# Substitutions in a nanobody against the baseplate hub distal subunit

Target, the baseplate hub distal subunit: MKPRLNIIPAVKIINVNGKEIKIPKLGFRQMKLMKDMQGVDDCMVGLLDSIRPGLTAAEADMVILHLLAFNKRIQTVQLVGGVEIDIDKAYMCAVYDFDFDGKTIHFKAPAVTDRFVSKIDILEKQFDRDKTGFDFDFREAPAFVLDWADEIIATIALDTPVGTIYGGSSIVGTI

Starting nanobody, numbered sequentially along the chain: DVQLVESGGGLVQPGGSLRLSCAASESISSLPRVAWYRQGPGEQRELVAVINNQDSLFYADSVKGRFTISRDNAKNMVYLLMSNLRPEDTAVYYCNRRRNSPWGQGTQVTVSS

A model of the two together, with the target as the first chain:
């Protein structure tokens, strides 16, 4: 009787926010499903859930970037317009805690499926009342508080000689 | 909100050194990054150096090997140590979190013989 050949599927292990994530090789079915689900993130949400449920939007962007590189959809290191881009240097850049008037205002990290219609909507939906310990009226707050919304919905960044690229889709679109 | 204030600029001869300081009004340990930018006469503001929340460093090609960015979380300070300065390093230097965050007044560095 011939011995069976044990084939362990290739994976790339990354650490995102202290979470160990196993980046898979995509099979024909997974590639076809992504091709057939156009426009919205439905295909990507399904794939991300199969890799690790409960990823935040920032964690998901990091996973997507490594998923694309591991599956040869993008190169890890390449020249774009004479500038070297290395996606292994991408980092999490969201901020969920802000100092205000000697206290800390806490926010929940957005989920992959969260949608927002304005900066105020981001602040009110993501505000973590339980962790903050008091109510906060974002509609009466100083104007600079609205800028926190940009940091809460930020995901990942990549620094380059010509500037910093924010967001997984923007990093991929530049490559 | 965190305010970032630049200081330490001045007039220096070519080949000289200068250390810029970026003082934060609140804790910098929670910021994803702090960066130095510069704007020379008639030029666009350009990225010079970055220190991120993983203590990874990035430098523009024009300053790599000559400039060093660092931070001191206990003092809420970010520094840019500039060595072997050249006339083309003449600019107003700014520290900021992101390009779309409010800019400070900056600090002038002039390199001339």
């Amino acid at each position: 009787m011939k011995p069976r050949l044990n084939i362990i599927p290739a994976v790339k292990i990354i650490n995102v926010n202290g979470k160990e994530i196993k980046i898979p090789k995509l099979g024909f079915r997974q590639m076809k499903l992504m091709k057939d689900m156009q426009g919205v993130d439905d295909c990507m949400v399904g794939l991300l859930d199969s890799i690790r449920p409960g990823l935040t939007a920032a964690e998901a962007d990091m996973v997507i970037l490594h998923l694309l590189a591991f599956n040869k959809r993008i190169q890890t290191v390449q020249l774009v317009g004479g500038v070297e881009i290395d996606i292994d240097k991408a980092y999490m850049c969201a901020v969920y805690d802000f100092d205000f008037d000697g206290k800390t205002i806490h926010f929940k990290a957005p989920a992959v499926t969260d949608r927002f219609v304005s900066k105020i909507d981001i602040l009110e939906k993501q505000f973590d009342r339980d962790k903050t310990g008091f109510d906060f009226d974002f509609r009466e707050a100083p104007a600079f508080v609205l800028d926190w919304a940009d940091e809460i919905i930020a995901t990942i960044a990549l620094d380059t000689p010509v500037g910093t690229i924010y967001g997984g889709s923007s990093i991929v679109g530049t490559i | 909100d965190v305010q970032l204030v630049e200081s330490g600029g001045g007039l220096v001869q070519p080949g000289g050194s200068l250390r810029l300081s970026c003082a934060a009004s609140e804790s910098i340990s929670s910021l994803p990054r702090v960066a130095w930018y510069r704007q020379g006469p008639g030029e666009q503001r350009e990225l010079v150096a970055v220190i991120n929340n993983q203590d990874s460093l990035f430098y523009a090609d024009s300053v790599k090997g000559r400039f060093t960015i660092s931070r001191d979380n206990a003092k809420n300070m970010v520094y840019l140590l500039m060595s072997n300065l050249r006339p083309e390093d003449t600019a107003v230097y700014y520290c900021n979190r992101r390009r779309n965050s409010p800019w400070g007044q900056g600090t002038q560095v002039t390199v001339s013989s």

Nothing here is measured: every structure and every effect on binding is a computed prediction.

## 1. Positions 33 and 52

The first variant changes the binder's arginine 33 to histidine and asparagine 52 to valine. Arg33, in CDR1, forms a salt bridge with target Asp159 and hydrogen-bonds to Tyr91 and Thr164. Both it and Asn52, in CDR2, rest against target Tyr91.

Swap in this pair and the binder ends up weaker in the prediction, with no reliable pose. Shorter, mostly uncharged histidine probably cannot replace arginine, though valine may also contribute.

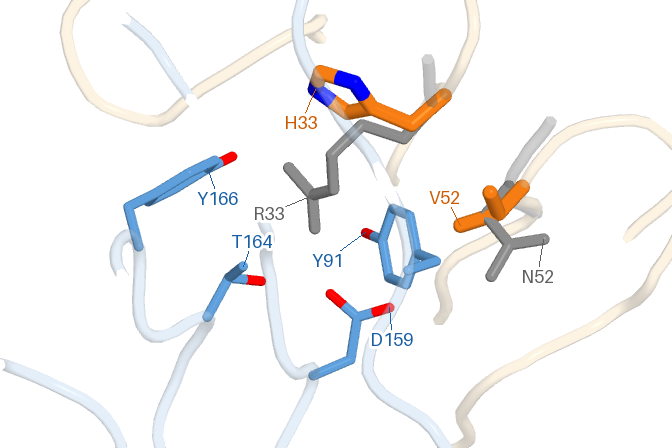
Arginine 33 to histidine and asparagine 52 to valine, laid onto the earlier pose near target Tyr91, Asp159 and Thr164, with old side chains gray, new ones orange and target residues blue. Here and below, any dashes link polar atoms that lie close in one sampled model; only those that persist from model to model count as bonds in the text.

## 2. Position 32

This variant changes proline 32 to lysine in CDR1, where the ring sits against Cys93 and Val95 of a target loop.

Predicted binding goes down, and the nanobody's placement becomes uncertain. A flexible, charged chain seems a poor match for this nonpolar patch.

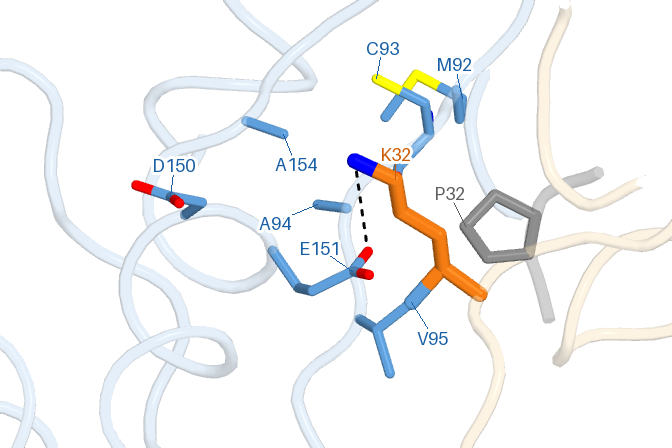
Proline 32 to lysine, with target Cys93, Val95 and Glu151.

## 3. Position 33

Changing arginine 33 to lysine keeps the positive charge at the position that engages target Tyr91, Asp159 and Thr164.

The substitution is predicted to be unfavorable, and no dependable pose emerges. Charge alone appears insufficient: arginine's flat guanidinium group can bridge several partners in a way that lysine's amine cannot.

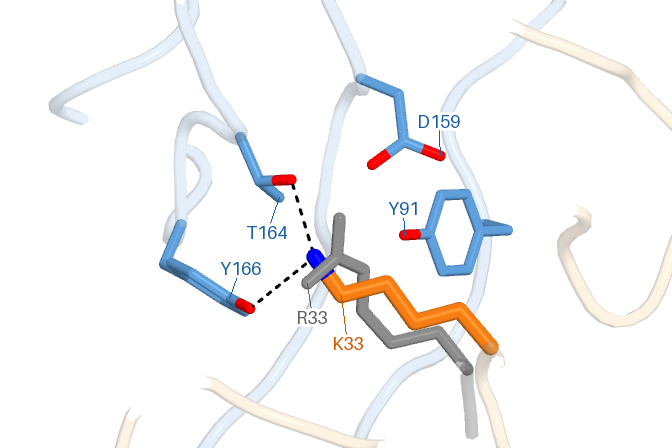
Arginine 33 to lysine, with target Tyr91, Asp159 and Thr164.

## 4. Position 30

Next comes serine 30 to aspartate. This CDR1 serine makes no lasting contact with the target.

With aspartate, the modelled binder ends up weaker and has no well-defined pose. No lost serine contact explains this, but added negative charge may be unwelcome on a target face rich in acidic residues.

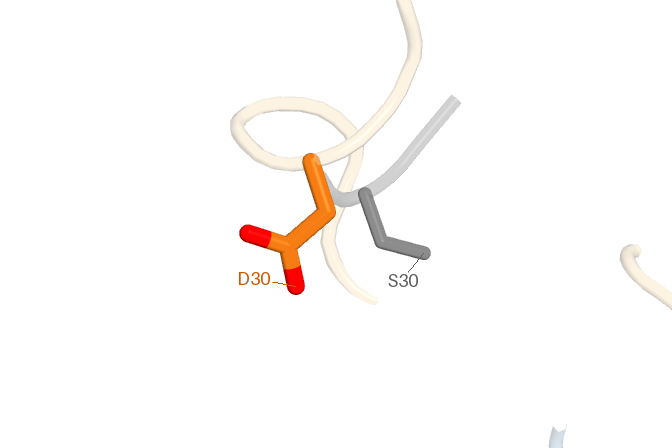
Serine 30 to aspartate, with no target residue near enough to be drawn.

## 5. Positions 30 and 101

This variant combines serine 30 to arginine in CDR1 with serine 101 to leucine in CDR3. Neither serine touches the target consistently.

Predicted binding goes up sharply, and the variant becomes the best design so far. Leu101 lies against Asp147 and Glu151 on a target helix, Arg30 grazes target Asp99, and the binder's Asn100 gains a hydrogen bond to target Asp150. Leucine probably adds buried surface while arginine complements the target's charge, but their shares cannot be separated.

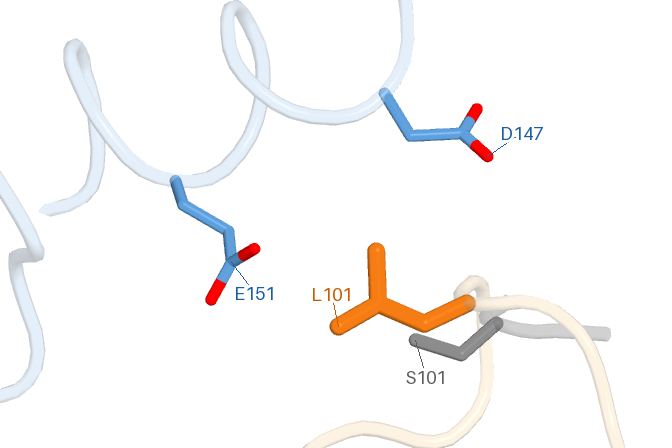
Serine 101 to leucine, with target Asp147 and Glu151.

## 6. Position 99

The substitution is arginine 99 to glutamate in the binder's CDR3, where the arginine has no stable partner on the target.

Glutamate is predicted to be highly favorable, making this the best design so far. Glu99 leans on target Tyr166 and hydrogen-bonds to it, while binder Arg30 now forms a salt bridge with target Asp99. An acidic residue can apparently help even on this acidic face when it finds a hydrogen-bond donor.

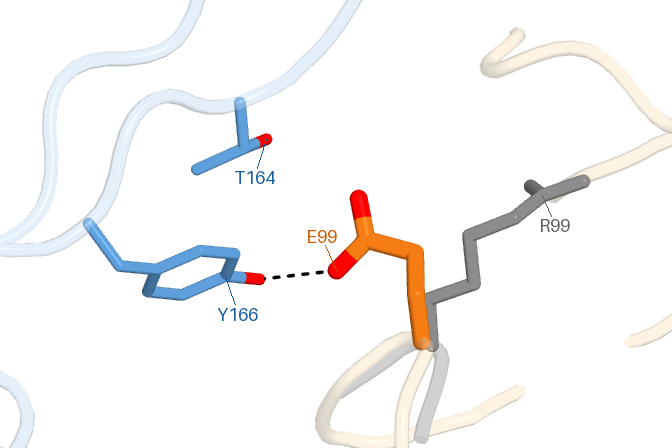
Arginine 99 to glutamate, with target Thr164 and Tyr166.

## 7. Positions 32 and 99

Here proline 32 to tryptophan accompanies glutamate 99 to leucine. Pro32 touches target Cys93 and Val95, and binder Glu99 hydrogen-bonds to target Tyr166.

Swap in both and the predicted binder is far weaker, with no trustworthy pose. Tryptophan may crowd the target loop, and leucine's side chain cannot hydrogen-bond. Either could be responsible.

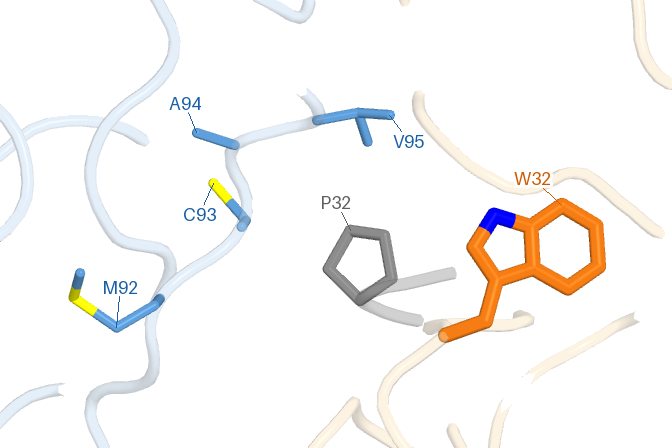
Proline 32 to tryptophan, laid onto the earlier pose beside target Met92 through Val95.

## 8. Position 58

This variant changes phenylalanine 58 to tyrosine in CDR2, where the ring covers target Asp159, Thr160 and Pro161.

Computed binding goes down. Tyr58 keeps those contacts and adds a hydrogen bond to the Thr160 backbone, so the contacts do not explain the decline. The extra bulk, or the cost of stripping water from the hydroxyl, may outweigh the new bond.

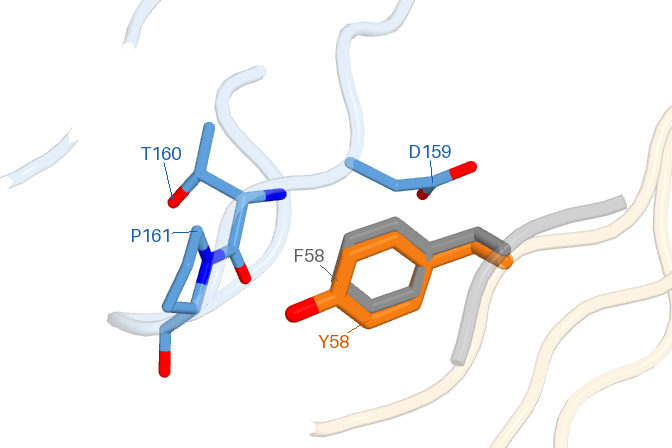
Phenylalanine 58 to tyrosine, with target Asp159, Thr160 and Pro161.

## 9. Positions 32 and 99

Proline 32 to alanine is paired with glutamate 99 to arginine, the starting residue. Pro32 meets target Cys93 and Val95, and Glu99 engages target Tyr166.

The pair is unfavorable for predicted binding. Ala32 reaches Cys93 but not Val95, and Arg99 again finds no steady partner. Variant 6 suggests that giving up the glutamate is costly, while alanine's own effect remains unclear.

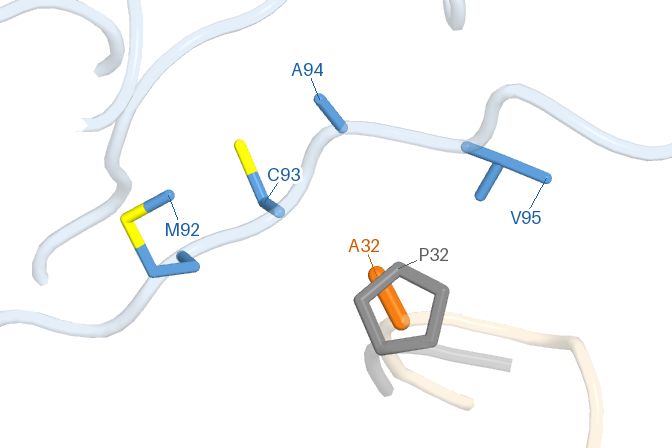
Proline 32 to alanine, with target Met92 through Val95.

## 10. Positions 53 and 101

The substitutions are asparagine 53 to leucine and leucine 101 to lysine. Asn53, in CDR2, hydrogen-bonds to the backbone of target Met92, and Leu101 rests on target Asp147 and Glu151.

With both, the modelled binder ends up much weaker. Leu53 loses hold of the target, and Lys101 gains a salt bridge to Glu151 but leaves Asp147. Binder Asp1 loses a backbone hydrogen bond with target Asp99 and sits near the like-charged Glu151. Binder Leu47 parts from target Gly163, and Arg98 from the target's Asp150 backbone. The new salt bridge seemingly cannot repay such scattered losses.

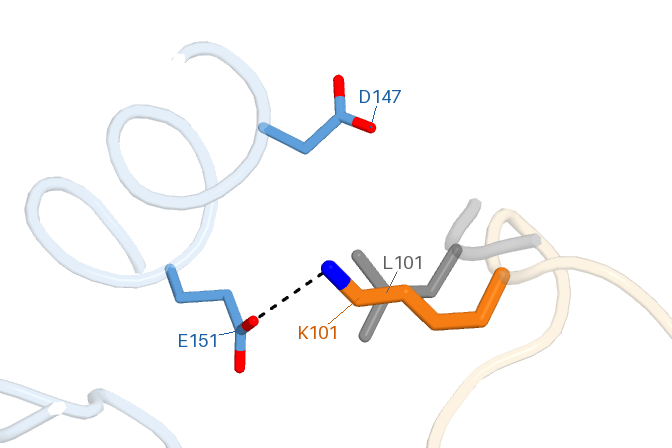
Leucine 101 to lysine, with target Asp147 and Glu151.

## 11. Position 32

This variant changes proline 32 to isoleucine, keeping a nonpolar side chain against target Cys93 and Val95.

Predicted binding drops steeply. Ile32 touches Tyr91 and Cys93 but misses Val95, and binder Asn53 loses its hydrogen bond to target Met92. Proline's compact shape and backbone rigidity probably matter beyond its hydrophobicity.

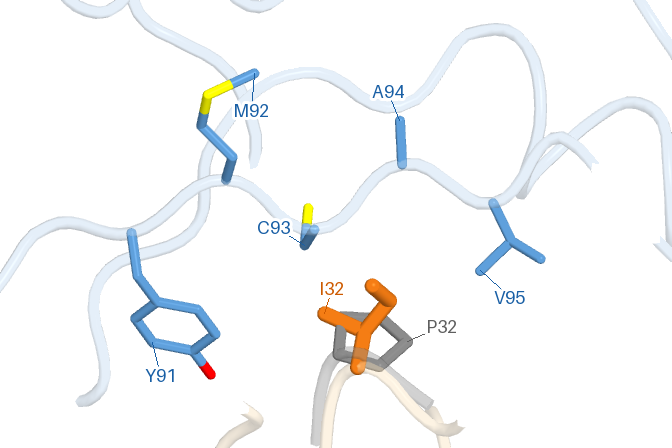
Proline 32 to isoleucine, with target Tyr91, Met92, Cys93 and Val95.

## 12. Positions 97 and 101

Arginine 97 to leucine joins leucine 101 to lysine in CDR3. Arg97 forms a salt bridge with target Glu151, and Leu101 lies on Asp147 and Glu151.

The combination is predicted to be unfavorable. Leu97 makes no lasting contact, and Lys101 takes over the salt bridge. Binder Arg33 gains packing on target Thr164, but the backbone bonds from Asp1 to target Asp99 and Arg98 to target Asp150 disappear, as does Glu99's packing on target Tyr166. Both Lys101 variants lose those backbone bonds, which casts suspicion on lysine without isolating it.

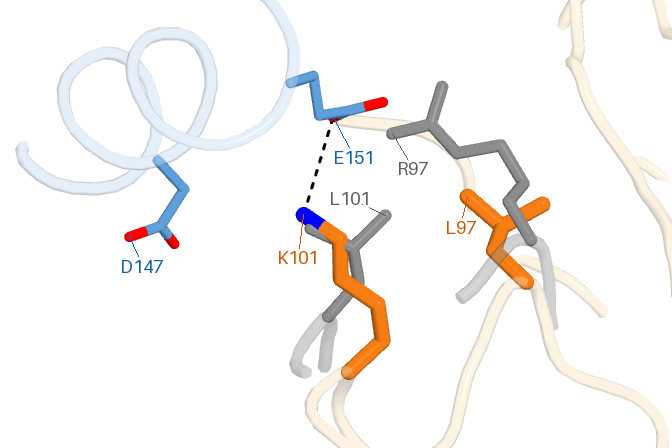
Leucine 101 to lysine and arginine 97 to leucine, with target Asp147 and Glu151.

## 13. Position 26

The substitution is glutamate 26 to glutamine in CDR1. Glu26 lies against target Asp99, placing like charges together.

Swap in glutamine and the variant is expected to bind about as well as the best design so far, so the change is not kept. Gln26 still touches Asp99. Perhaps water or the salt bridge from binder Arg30 already softens the repulsion.

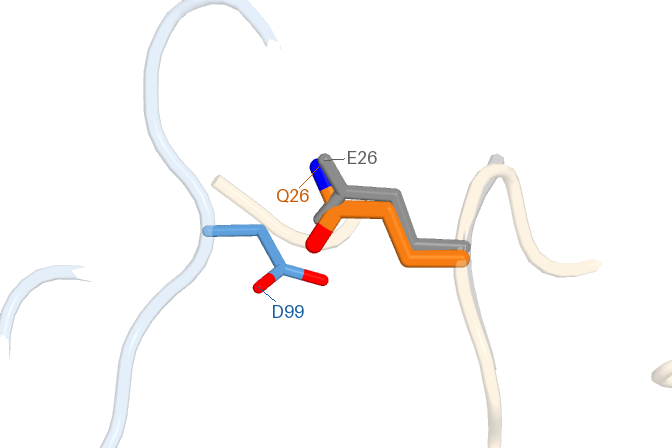
Glutamate 26 to glutamine, with target Asp99.

## 14. Position 58

This variant changes phenylalanine 58 to valine, opposite target Asp159, Thr160 and Pro161.

Predicted binding goes up, giving a new best design so far. Val58 touches the same residues, and binder Arg33 gains packing on target Thr164. Taken with the tyrosine result, this suggests that a smaller side chain lets the surfaces settle together more comfortably.

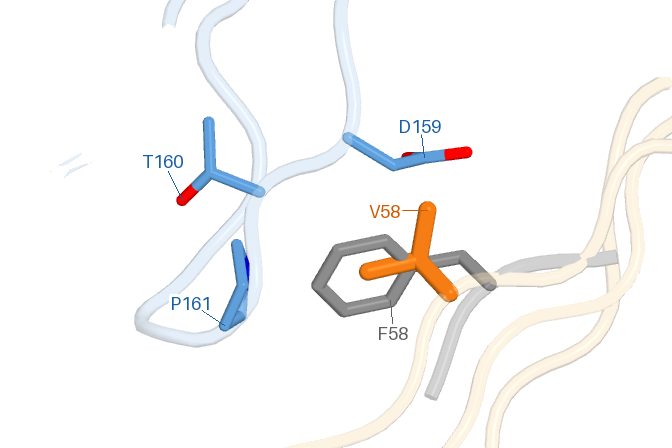
Phenylalanine 58 to valine, with target Asp159, Thr160 and Pro161.

## 15. Position 52

Next is asparagine 52 to alanine, at the CDR2 position that leans on target Tyr91.

Alanine is predicted to be strongly unfavorable, and the pose becomes unreliable. The packing on Tyr91 alone hardly explains so large an effect. Asparagine's amide may also help shape CDR2, a role that neither alanine nor the earlier valine could fill.

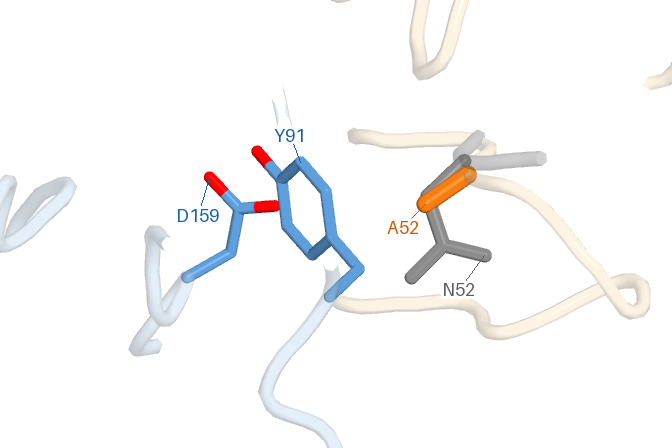
Asparagine 52 to alanine, with target Tyr91 and Asp159.

## 16. Positions 30 and 33

The substitutions are arginine 30 to leucine and arginine 33 to methionine. Arg30 pairs with target Asp99, while Arg33 pairs with Asp159 and hydrogen-bonds to Tyr91, Thr164 and Tyr166.

With both in place, the computed binder is far weaker and cannot be placed with confidence. Nonpolar side chains cannot form these salt bridges, a likely cause, though the individual effects are unresolved.

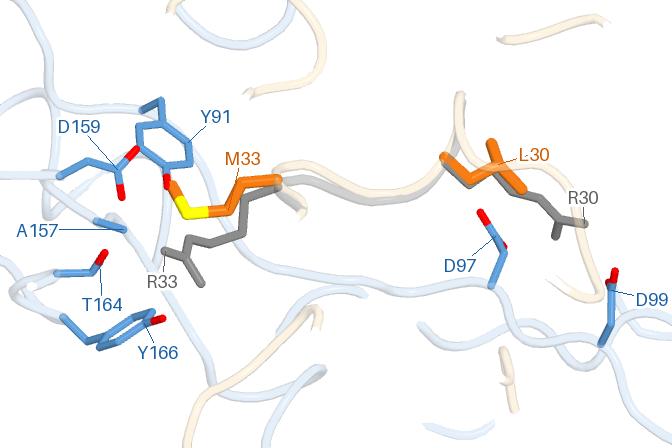
Arginine 33 to methionine and arginine 30 to leucine, laid onto the earlier pose near target Tyr91, Asp99, Asp159, Thr164 and Tyr166.

## 17. Positions 32 and 98

Proline 32 to alanine comes with arginine 98 to asparagine. Pro32 touches target Cys93 and Val95. Arg98, in CDR3, rests on target Tyr166 and hydrogen-bonds to the Asp150 backbone.

Predicted binding falls sharply. Ala32 trades Val95 for Tyr91. Asn98 keeps Tyr166 but loses the bond to Asp150, and binder Asn100 lets go of Asp150 too. Asparagine is probably too short to span the gap, although alanine may share the blame.

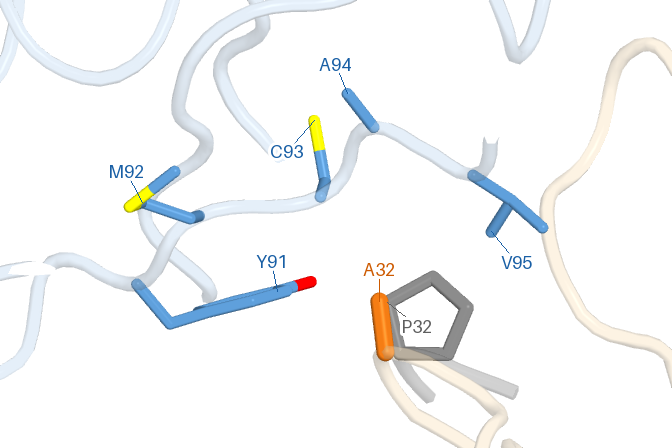
Proline 32 to alanine, with target Tyr91, Cys93 and Val95.

## What this target wants from a binder

The best design overall is variant 14, with a confidently modelled interface and predicted binding far stronger than the start. It carries serine 30 to arginine, phenylalanine 58 to valine, arginine 99 to glutamate and serine 101 to leucine.

Final nanobody: DVQLVESGGGLVQPGGSLRLSCAASESISRLPRVAWYRQGPGEQRELVAVINNQDSLVYADSVKGRFTISRDNAKNMVYLLMSNLRPEDTAVYYCNRRENLPWGQGTQVTVSS

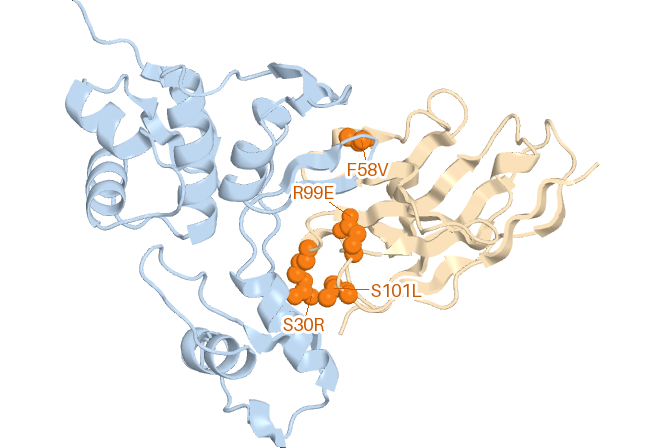
The final complex, with the target pale blue, the binder pale orange and side chains that differ from the start as orange spheres.

The predictions favor arginines facing the target's acidic residues: binder Arg33 at Asp159, Arg30 at Asp99, Arg97 at Glu151 and Arg98 at the Asp150 backbone. The evidence is clearest for Arg33, where even lysine falls short. The others were introduced or removed only in pairs.

Against the target loop from Tyr91 to Val95, the predictions favor rigid, compact Pro32 and the amides of Asn52 and Asn53. In CDR3, they favor hydrogen bonds from Glu99 to target Tyr166 and from Asn100 to target Asp150, with nonpolar Leu101 along the helix. Position 58 does best with a small nonpolar side chain, while position 26 accepts glutamate or glutamine.

The predictions argue against replacing Pro32 or Arg33, trimming Asn52, putting aspartate at position 30 or enlarging position 58. They also caution against judging a substitution by a new bond alone, since the variants with Tyr58 or Lys101 gain one and are still expected to bind more weakly.